Interviewer: The target is DksA, an RNA polymerase-binding transcription factor from Gammaproteobacteria.

Target sequence: MNEEQRAHFRQILIDWKRQLMEEVDRTVNHMKDVASNDPDPADRATQEEEFSLELRTRDRERKLIRKIDSTIDLIDQDDYWYCESCGVEIGIQRLEARPTATQCIDCKTLDEIKEKQIHG

Starting minibinder: SKKEAEKEAKKLMNKFLRILEKIEDGEEEPNEEKYEELVRIFFKIKNLVKENGINPKKFSRRFLLMYLLAMEIFEGKEQYYFKEIFKALQ

In silico complex, binder last:
């Protein structure tokens, strides 16, 4: 991978991090709206579900931001291009679709099969 | 109206995120039925946003989250429609 490719993927990840952090007022406004008194029990149950989903959504966003930061470090260390499990190239097409990928498709698929067998 | 369309778009975004959460938790399989359902939901959101003059930047964070989580679950050619819908909302 050359420096232009590094800059390309680094910029994608930086832009995504900024976009994920652009929650100003939306999350706060939703929490304020949920905190409004609503005497209808059906509406209250719906609002509580939406609030719970918002909190879990924030957690998933934070996890993605951490993954983005970790991936930027891999780019800077020249470790980004290769599967962390088997060392083959991940491939530009896969990295364009999934810039935070650290495994080739084969190793990812194998890990998912192992997870099903453990839980299944 | 624009307000009603925004309310419906939010309901659809929440439905999309709940389906992905169930897949991540192992309660649902990421099969072709779930793929098609997720694409239909995302496509409906795009149409609501475009047809009602809603600024897509209003939901920028949520659209990116939906896209990244879906792209994590689905591979190869299945990613095409998520990518095209996401581009249209940028």
């Amino acid at each position: 991978m050359n420096e232009e490719q590094r800059a390309h993927f680094r910029q994608i990840l930086i832009d995504w991090k900024r976009q994920l952090m652009e929650e100003v007022d939306r999350t706060v406004n939703h929490m304020k709206d949920v905190a409004s008194n609503d005497p209808d029990p059906a509406d209250r149950a719906t609002q509580e579900e939406e609030f719970s989903l918002e909190l879990r959504t924030r957690d998933r966003e934070r996890k993605l931001i951490r993954k983005i930061d970790s991936t930027i470090d891999l780019i800077d260390q020249d470790d980004y291009w290769y599967c962390e499990s088997c060392g083959v190239e991940i491939g530009i097409q896969r990295l364009e679709a999934r810039p935070t990928a650290t495994q080739c498709i084969d190793c990812k698929t194998l890990d998912e099969i192992k997870e099903k067998q453990i839980h299944g | 109206s624009k307000k009603e369309a925004e309310k419906e778009a939010k309901k659809l975004m929440n439905k999309f995120l709940r389906i992905l959460e169930k897949i991540e938790d192992g309660e649902e399989e990421p099969n072709e039925e779930k793929y098609e359902e997720l694409v239909r939901i995302f496509f409906k959101i795009k149409n609501l946003v475009k047809e009602n003059g809603i600024n897509p930047k209003k939901f920028s964070r949520r659209f990116l989250l939906m896209y990244l989580l879906a792209m994590e679950i689905f591979e190869g050619k299945e990613q095409y429609y998520f990518k095209e819908i996401f581009k249209a909302l940028q």

The structures and binding effects discussed here, however plausible, are computed rather than measured.

Would ordering R62E+E72Q give me a better binder?

Designer: No, it is predicted to be worse. Both positions are in the binder's third helix. Arg62 pairs with target Glu54 and rests against Thr57, while glutamate finds no stable partner. Gln72 reaches target Leu64 and Thr100 but gives up salt bridges to Lys67 and Lys108, and the binder shifts. Lost charge pairing is a likely cause.

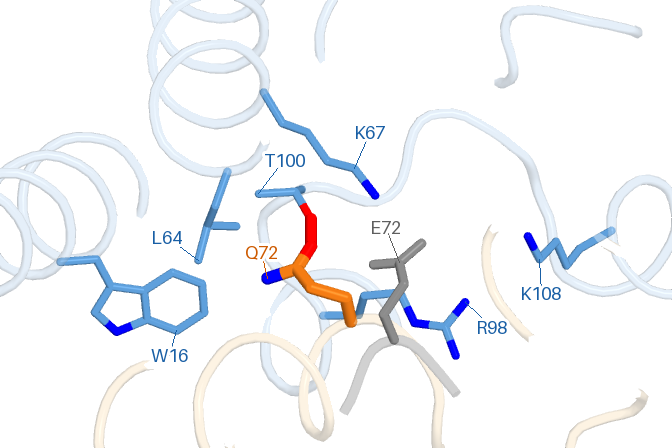
E72Q, with the old side chain gray, the new one orange, and target residues including Lys67, Arg98 and Lys108 blue. These views use one predicted model apiece and draw its polar contacts as dashes; the text goes by what most predictions agree on, which may be fewer bonds.

Interviewer: True or false: E24P+E75K would boost the starting design's affinity.

Designer: False; predicted affinity falls sharply. Binder Glu24, in the first helix, pairs with target Arg60, and binder Glu75, in a loop, with target Arg94 and Arg98. The variant cannot be placed reliably, so I can only infer that proline disturbs the helix or lysine repels the arginines.

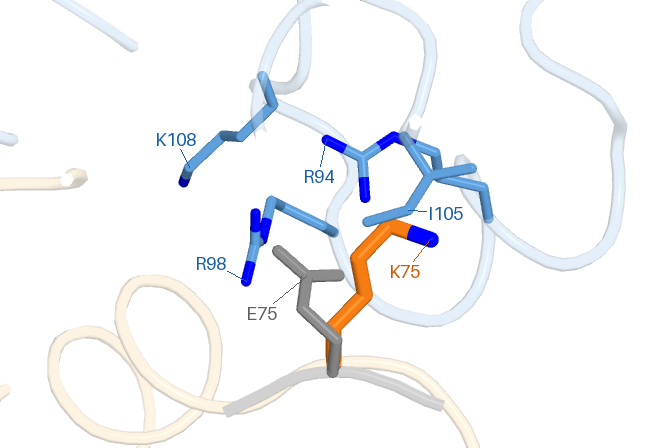
E75K laid onto the earlier design's pose, beside target Arg94, Arg98, Ile105 and Lys108.

Interviewer: Does E21Q+L65N sacrifice binding strength?

Designer: Yes, a large loss is predicted. In the first helix, Glu21 forms a salt bridge with target Arg56; in the third, Leu65 lies against target Thr57 and Glu61. Removing a charge and a hydrophobic surface together may be costly, but no dependable bound arrangement emerges to show why.

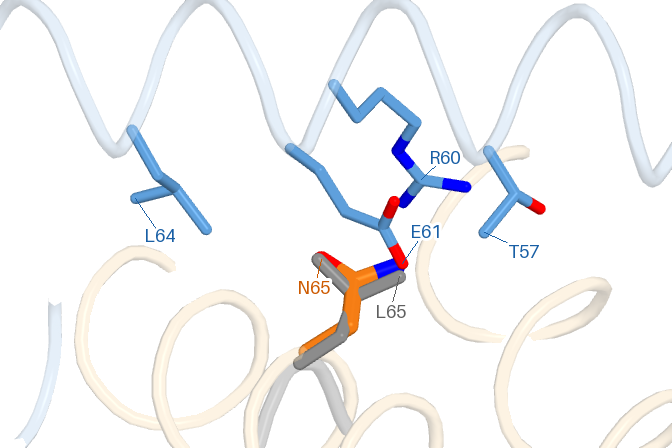
L65N laid onto the earlier design's pose, near target Thr57, Arg60, Glu61 and Leu64.

Interviewer: Would E21F+S60G give me a better binder than the starting one?

Designer: Yes, a better one is predicted. Phe21 trades the salt bridge for packing across target Leu53, Arg56, Thr57 and Arg60, and binder Glu24 and Asp25 take up the pairing with Arg56. An aromatic ring plausibly suits this patch because arginines have long hydrocarbon stems. In the loop before the third helix, Gly60 loses serine's hydrogen bonds to target Gln19. I cannot separate the mutations' effects, and both carry forward.

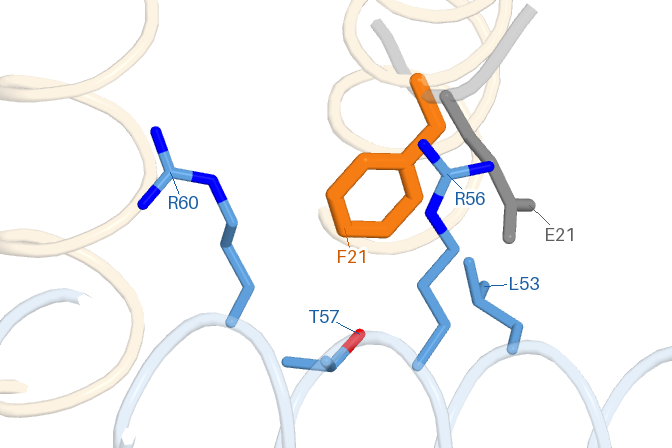
E21F among target Leu53, Arg56, Thr57 and Arg60.

Interviewer: True or false: adding R62K+E72K would raise affinity.

Designer: False; computed affinity goes down. Lys62 keeps the salt bridge to target Glu54 but not arginine's packing against Thr57. Binder Glu72, which here makes a backbone hydrogen bond with target Arg98, becomes a lysine that only grazes it. Positive charge alone may be insufficient at 62, and it may be unwelcome near the basic residues facing 72.

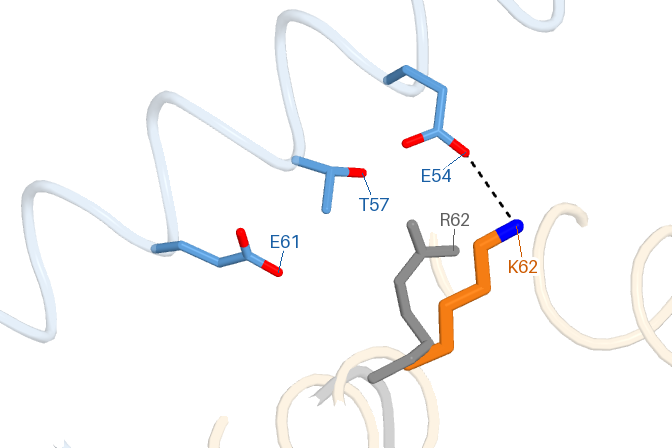
R62K beside target Glu54, Thr57 and Glu61.

Interviewer: Does K10W+L65T cost any binding strength?

Designer: No, predicted strength improves, making this the best design so far. Thr65 still sits against target Glu61, as leucine does, and adds a hydrogen bond, a natural match of hydroxyl and carboxylate. Binder Leu69 also gains contact with target Leu64. In the first helix, Lys10 only brushes target His30, and Trp10 has no lasting partner. The contacts point toward threonine, but no variant isolates it, and both mutations stay.

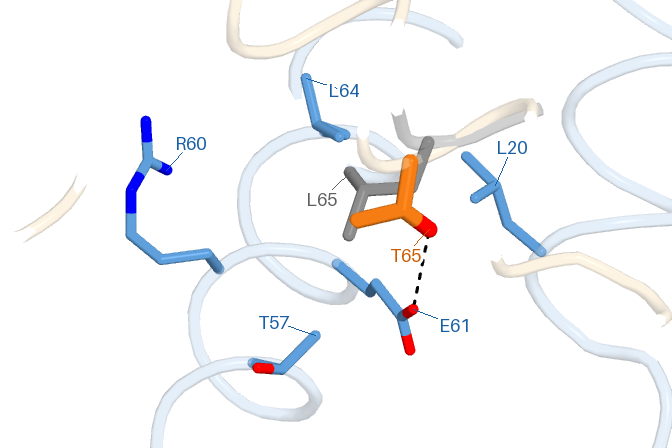
L65T with target Leu20, Thr57, Arg60, Glu61 and Leu64.

Interviewer: Would ordering L68Q+E72H improve on that?

Designer: No, it is expected to bind far more weakly. Leu68, in the third helix, lies against target Trp16 and Leu64. Glutamine keeps those neighbors, but a polar amide probably suits them poorly. His72 replaces glutamate's current salt bridges to target Arg60 and Lys67 with a hydrogen bond to Lys108. Either change could contribute.

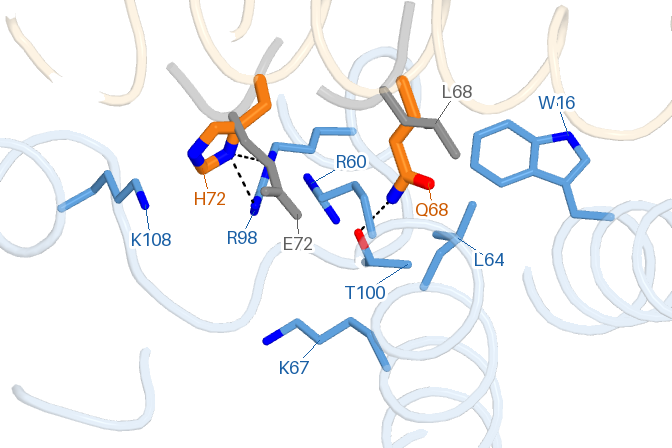
L68Q+E72H with target residues including Trp16, Arg60, Leu64, Lys67 and Lys108.

Interviewer: True or false: L17V+Y67R would boost affinity.

Designer: False; modelled affinity drops. Position 17, in the first helix, only skims target Leu53 and Thr57 as leucine or valine. Position 67, in the third, makes no consistent target contact either way. Elsewhere, binder Glu78 gains a salt bridge to target Arg98, and binder Arg61 loses packing against target Glu61. These contacts do not clearly explain the drop.

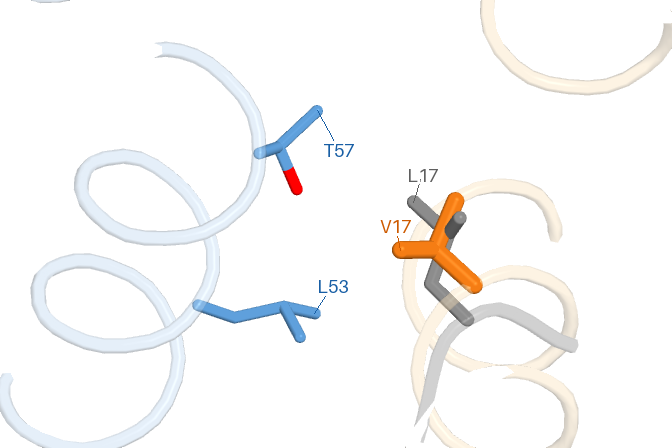
L17V near target Leu53 and Thr57.

Interviewer: Does R62K+E75K sacrifice binding strength?

Designer: Yes, according to the prediction. Lys62 again holds target Glu54 and lets go of Thr57. Binder Glu75 pairs with target Arg94 and leans on Arg98 and Lys108, though it sits near the like-charged Glu112. Lysine exchanges these for a salt bridge with Glu112 and contact with target Ile105. That new pairing apparently does not cover the combined losses.

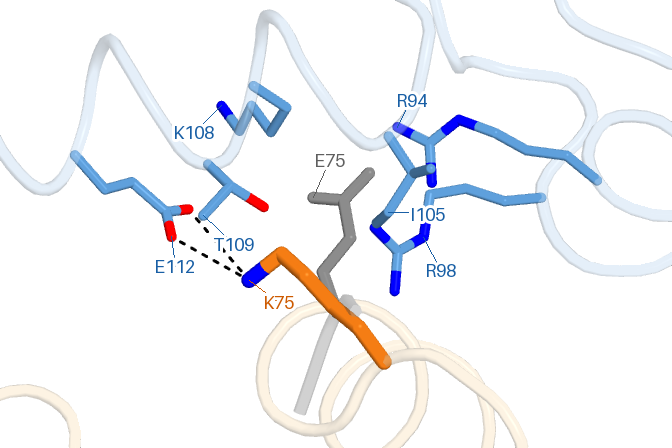
E75K with target residues including Arg94, Arg98, Ile105 and Glu112.

Interviewer: Would L17A+R62Y give me a better binder than I have now?

Designer: No, a far worse one is predicted. Tyr62 lies against target Glu54 but, being uncharged, loses arginine's salt bridge, along with the contact with Thr57. Ala17 still grazes target Leu53 and no longer reaches Thr57. The missing charge is a plausible cause, though the much smaller side chain at 17 may contribute.

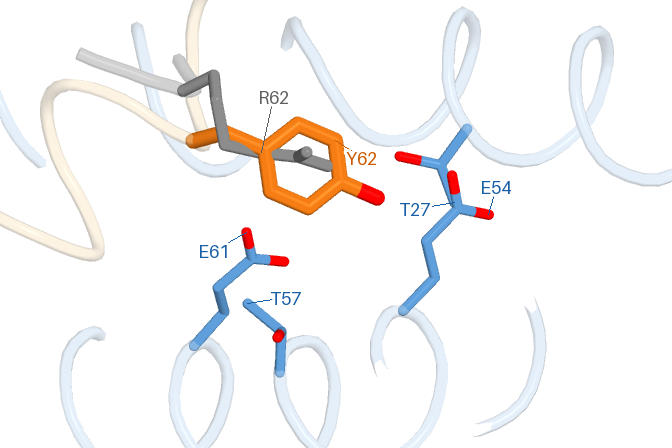
R62Y with target Thr27, Glu54, Thr57 and Glu61.

Interviewer: True or false: N31D+L69I would increase affinity.

Designer: False; predicted affinity stays about level, so neither mutation is kept. Loop position 31 has no regular target partner before or after. In the third helix, Leu69 touches target Arg60 and Leu64, while isoleucine retains only Arg60. Binder Glu24 also loses its salt bridge to target Arg56. These particular contacts seem dispensable here.

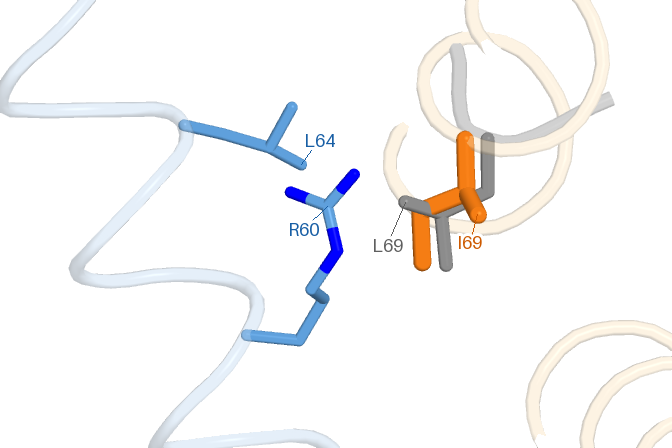
L69I beside target Arg60 and Leu64.

Interviewer: Does R61Q+E72P give up binding strength?

Designer: No, predicted strength is roughly preserved, and the best design so far stands. Arg61, in the third helix, pairs with target Glu61 and lies against Leu20 and the like-charged Arg58. Glutamine turns to target Gln19, Glu22 and Glu23. Pro72 gives up glutamate's salt bridges, while binder Trp10 gains contact with target Arg26 and binder Arg62 pairs with target Glu23. The new contacts may offset the losses, so Glu72 does not look indispensable.

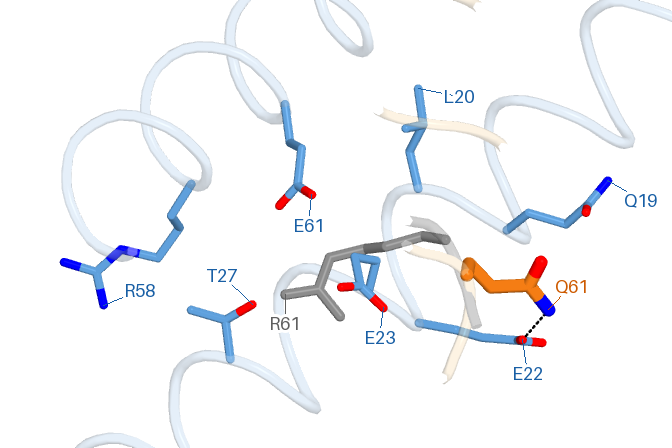
R61Q with target residues including Gln19, Glu22, Glu23, Arg58 and Glu61.

Interviewer: Would ordering E24Y+M71W get me a better binder?

Designer: No, it is computed to be far worse. Tyr24 rests on target Arg60 but loses glutamate's salt bridges to Arg56 and Arg60. In the third helix, Met71 hardly reaches target Ala97 and Arg98, whereas tryptophan presses against both and hydrogen-bonds to the Ala97 backbone. The lost charge may outweigh that added contact, or the bulk may itself fit badly.

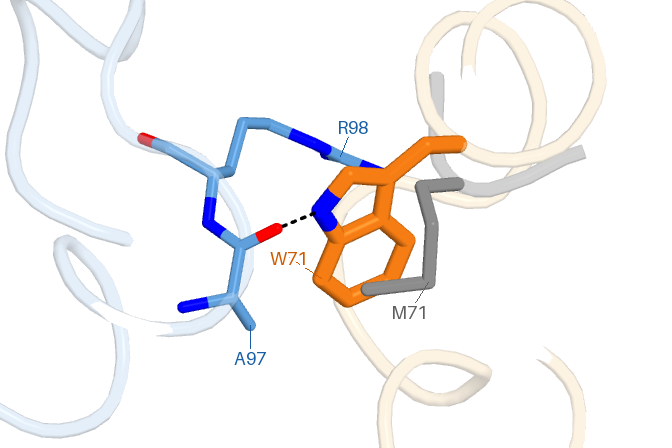
M71W beside target Ala97 and Arg98.

Interviewer: True or false: E24K+E75D would boost affinity.

Designer: False; expected affinity drops steeply. Lys24 puts a positive charge beside target Arg60, presumably turning attraction into repulsion. Asp75 remains acidic and pairs with target Arg98, but this shorter side chain loses the salt bridge to Arg94 and the packing against Arg98 and Lys108. Reach may matter there as well as charge.

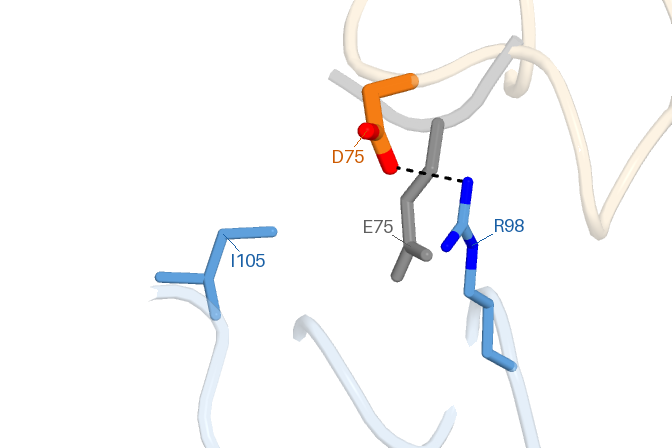
E75D near target Arg98 and Ile105, with the old binder laid onto the new pose.

Interviewer: Does L69F+M71F sacrifice binding strength?

Designer: Yes, modelled strength goes down. Phe71 engages target Arg98 more fully than methionine, with packing and a backbone hydrogen bond. Phe69 keeps target Arg60 and loses Leu64. The variant with Ile69 loses that contact too without a predicted penalty, so the contacts alone leave this unexplained.

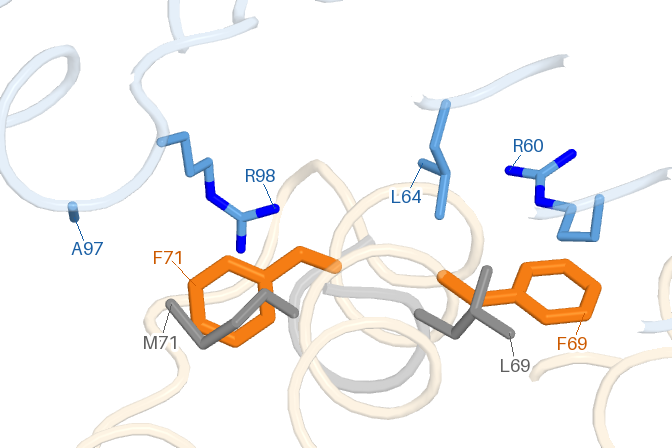
L69F+M71F with target Arg60, Leu64, Ala97 and Arg98.

Interviewer: Would E24F+L69F give me a better binder?

Designer: No, a much weaker one is predicted. Phe24 lies against target Arg60 and Lys63 without glutamate's salt bridges, and Phe69 adds target Glu61 to leucine's contacts. The binder shifts: its Phe21 and Asp25 lose target Arg56, with Asp25 pairing with Arg60 instead. Aromatic packing seems a poor substitute for the acid at 24, though both mutations may contribute.

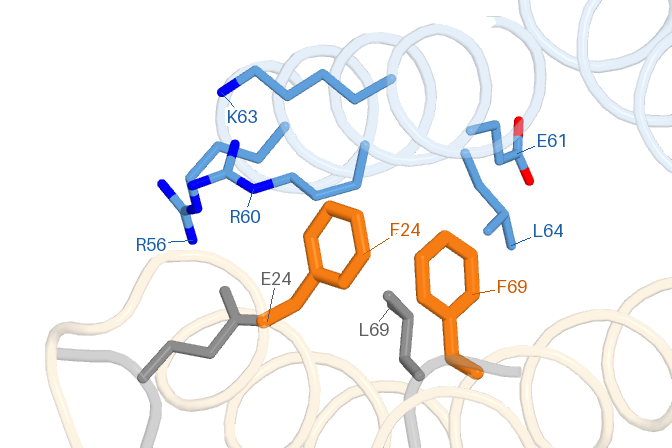
E24F+L69F with target Arg56, Arg60, Glu61, Lys63 and Leu64.

Interviewer: Which design is best overall?

Designer: The one carrying K10W+E21F+S60G+L65T. It is predicted to bind far better than the start, with a confidently modelled interface.

Final sequence: SKKEAEKEAWKLMNKFLRILFKIEDGEEEPNEEKYEELVRIFFKIKNLVKENGINPKKFGRRFLTMYLLAMEIFEGKEQYYFKEIFKALQ

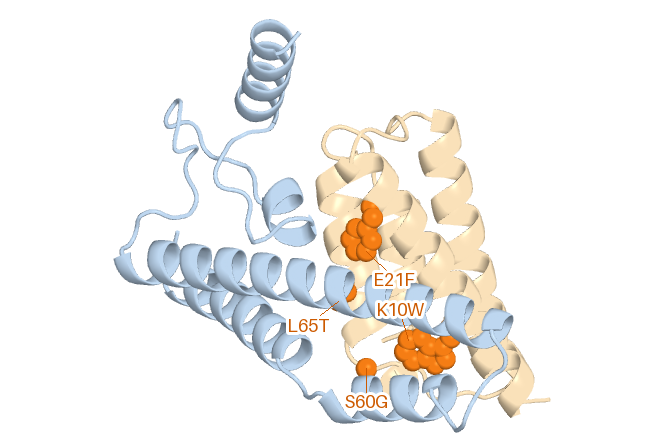
The final complex, with the target pale blue, the binder pale orange, and side chains that differ from the start as orange spheres.

Interviewer: What does this target want from a binder?

Designer: The predictions favor hydrophobic packing flanked by matched charges, although paired mutations make each position's preference an inference. On the binder's first helix, they favor aromatic Phe21 across target Leu53, Arg56, Thr57 and Arg60, with acidic binder residues 24 and 25 meeting those arginines.

On the third helix, they favor arginine at 62 for target Glu54 and Thr57, threonine at 65 for target Glu61, and leucines at 64 and 68 against target Trp16. In the following loop, glutamate at 75 suits target Arg94 and Arg98. Binder Arg61 and Glu72 also form salt bridges, but can be exchanged together for glutamine and proline at little predicted cost.

The predictions argue against removing the acid at 24, replacing arginine at 62, shortening or reversing the charge of Glu75, making 68 polar, or putting aromatic rings at 69 and 71.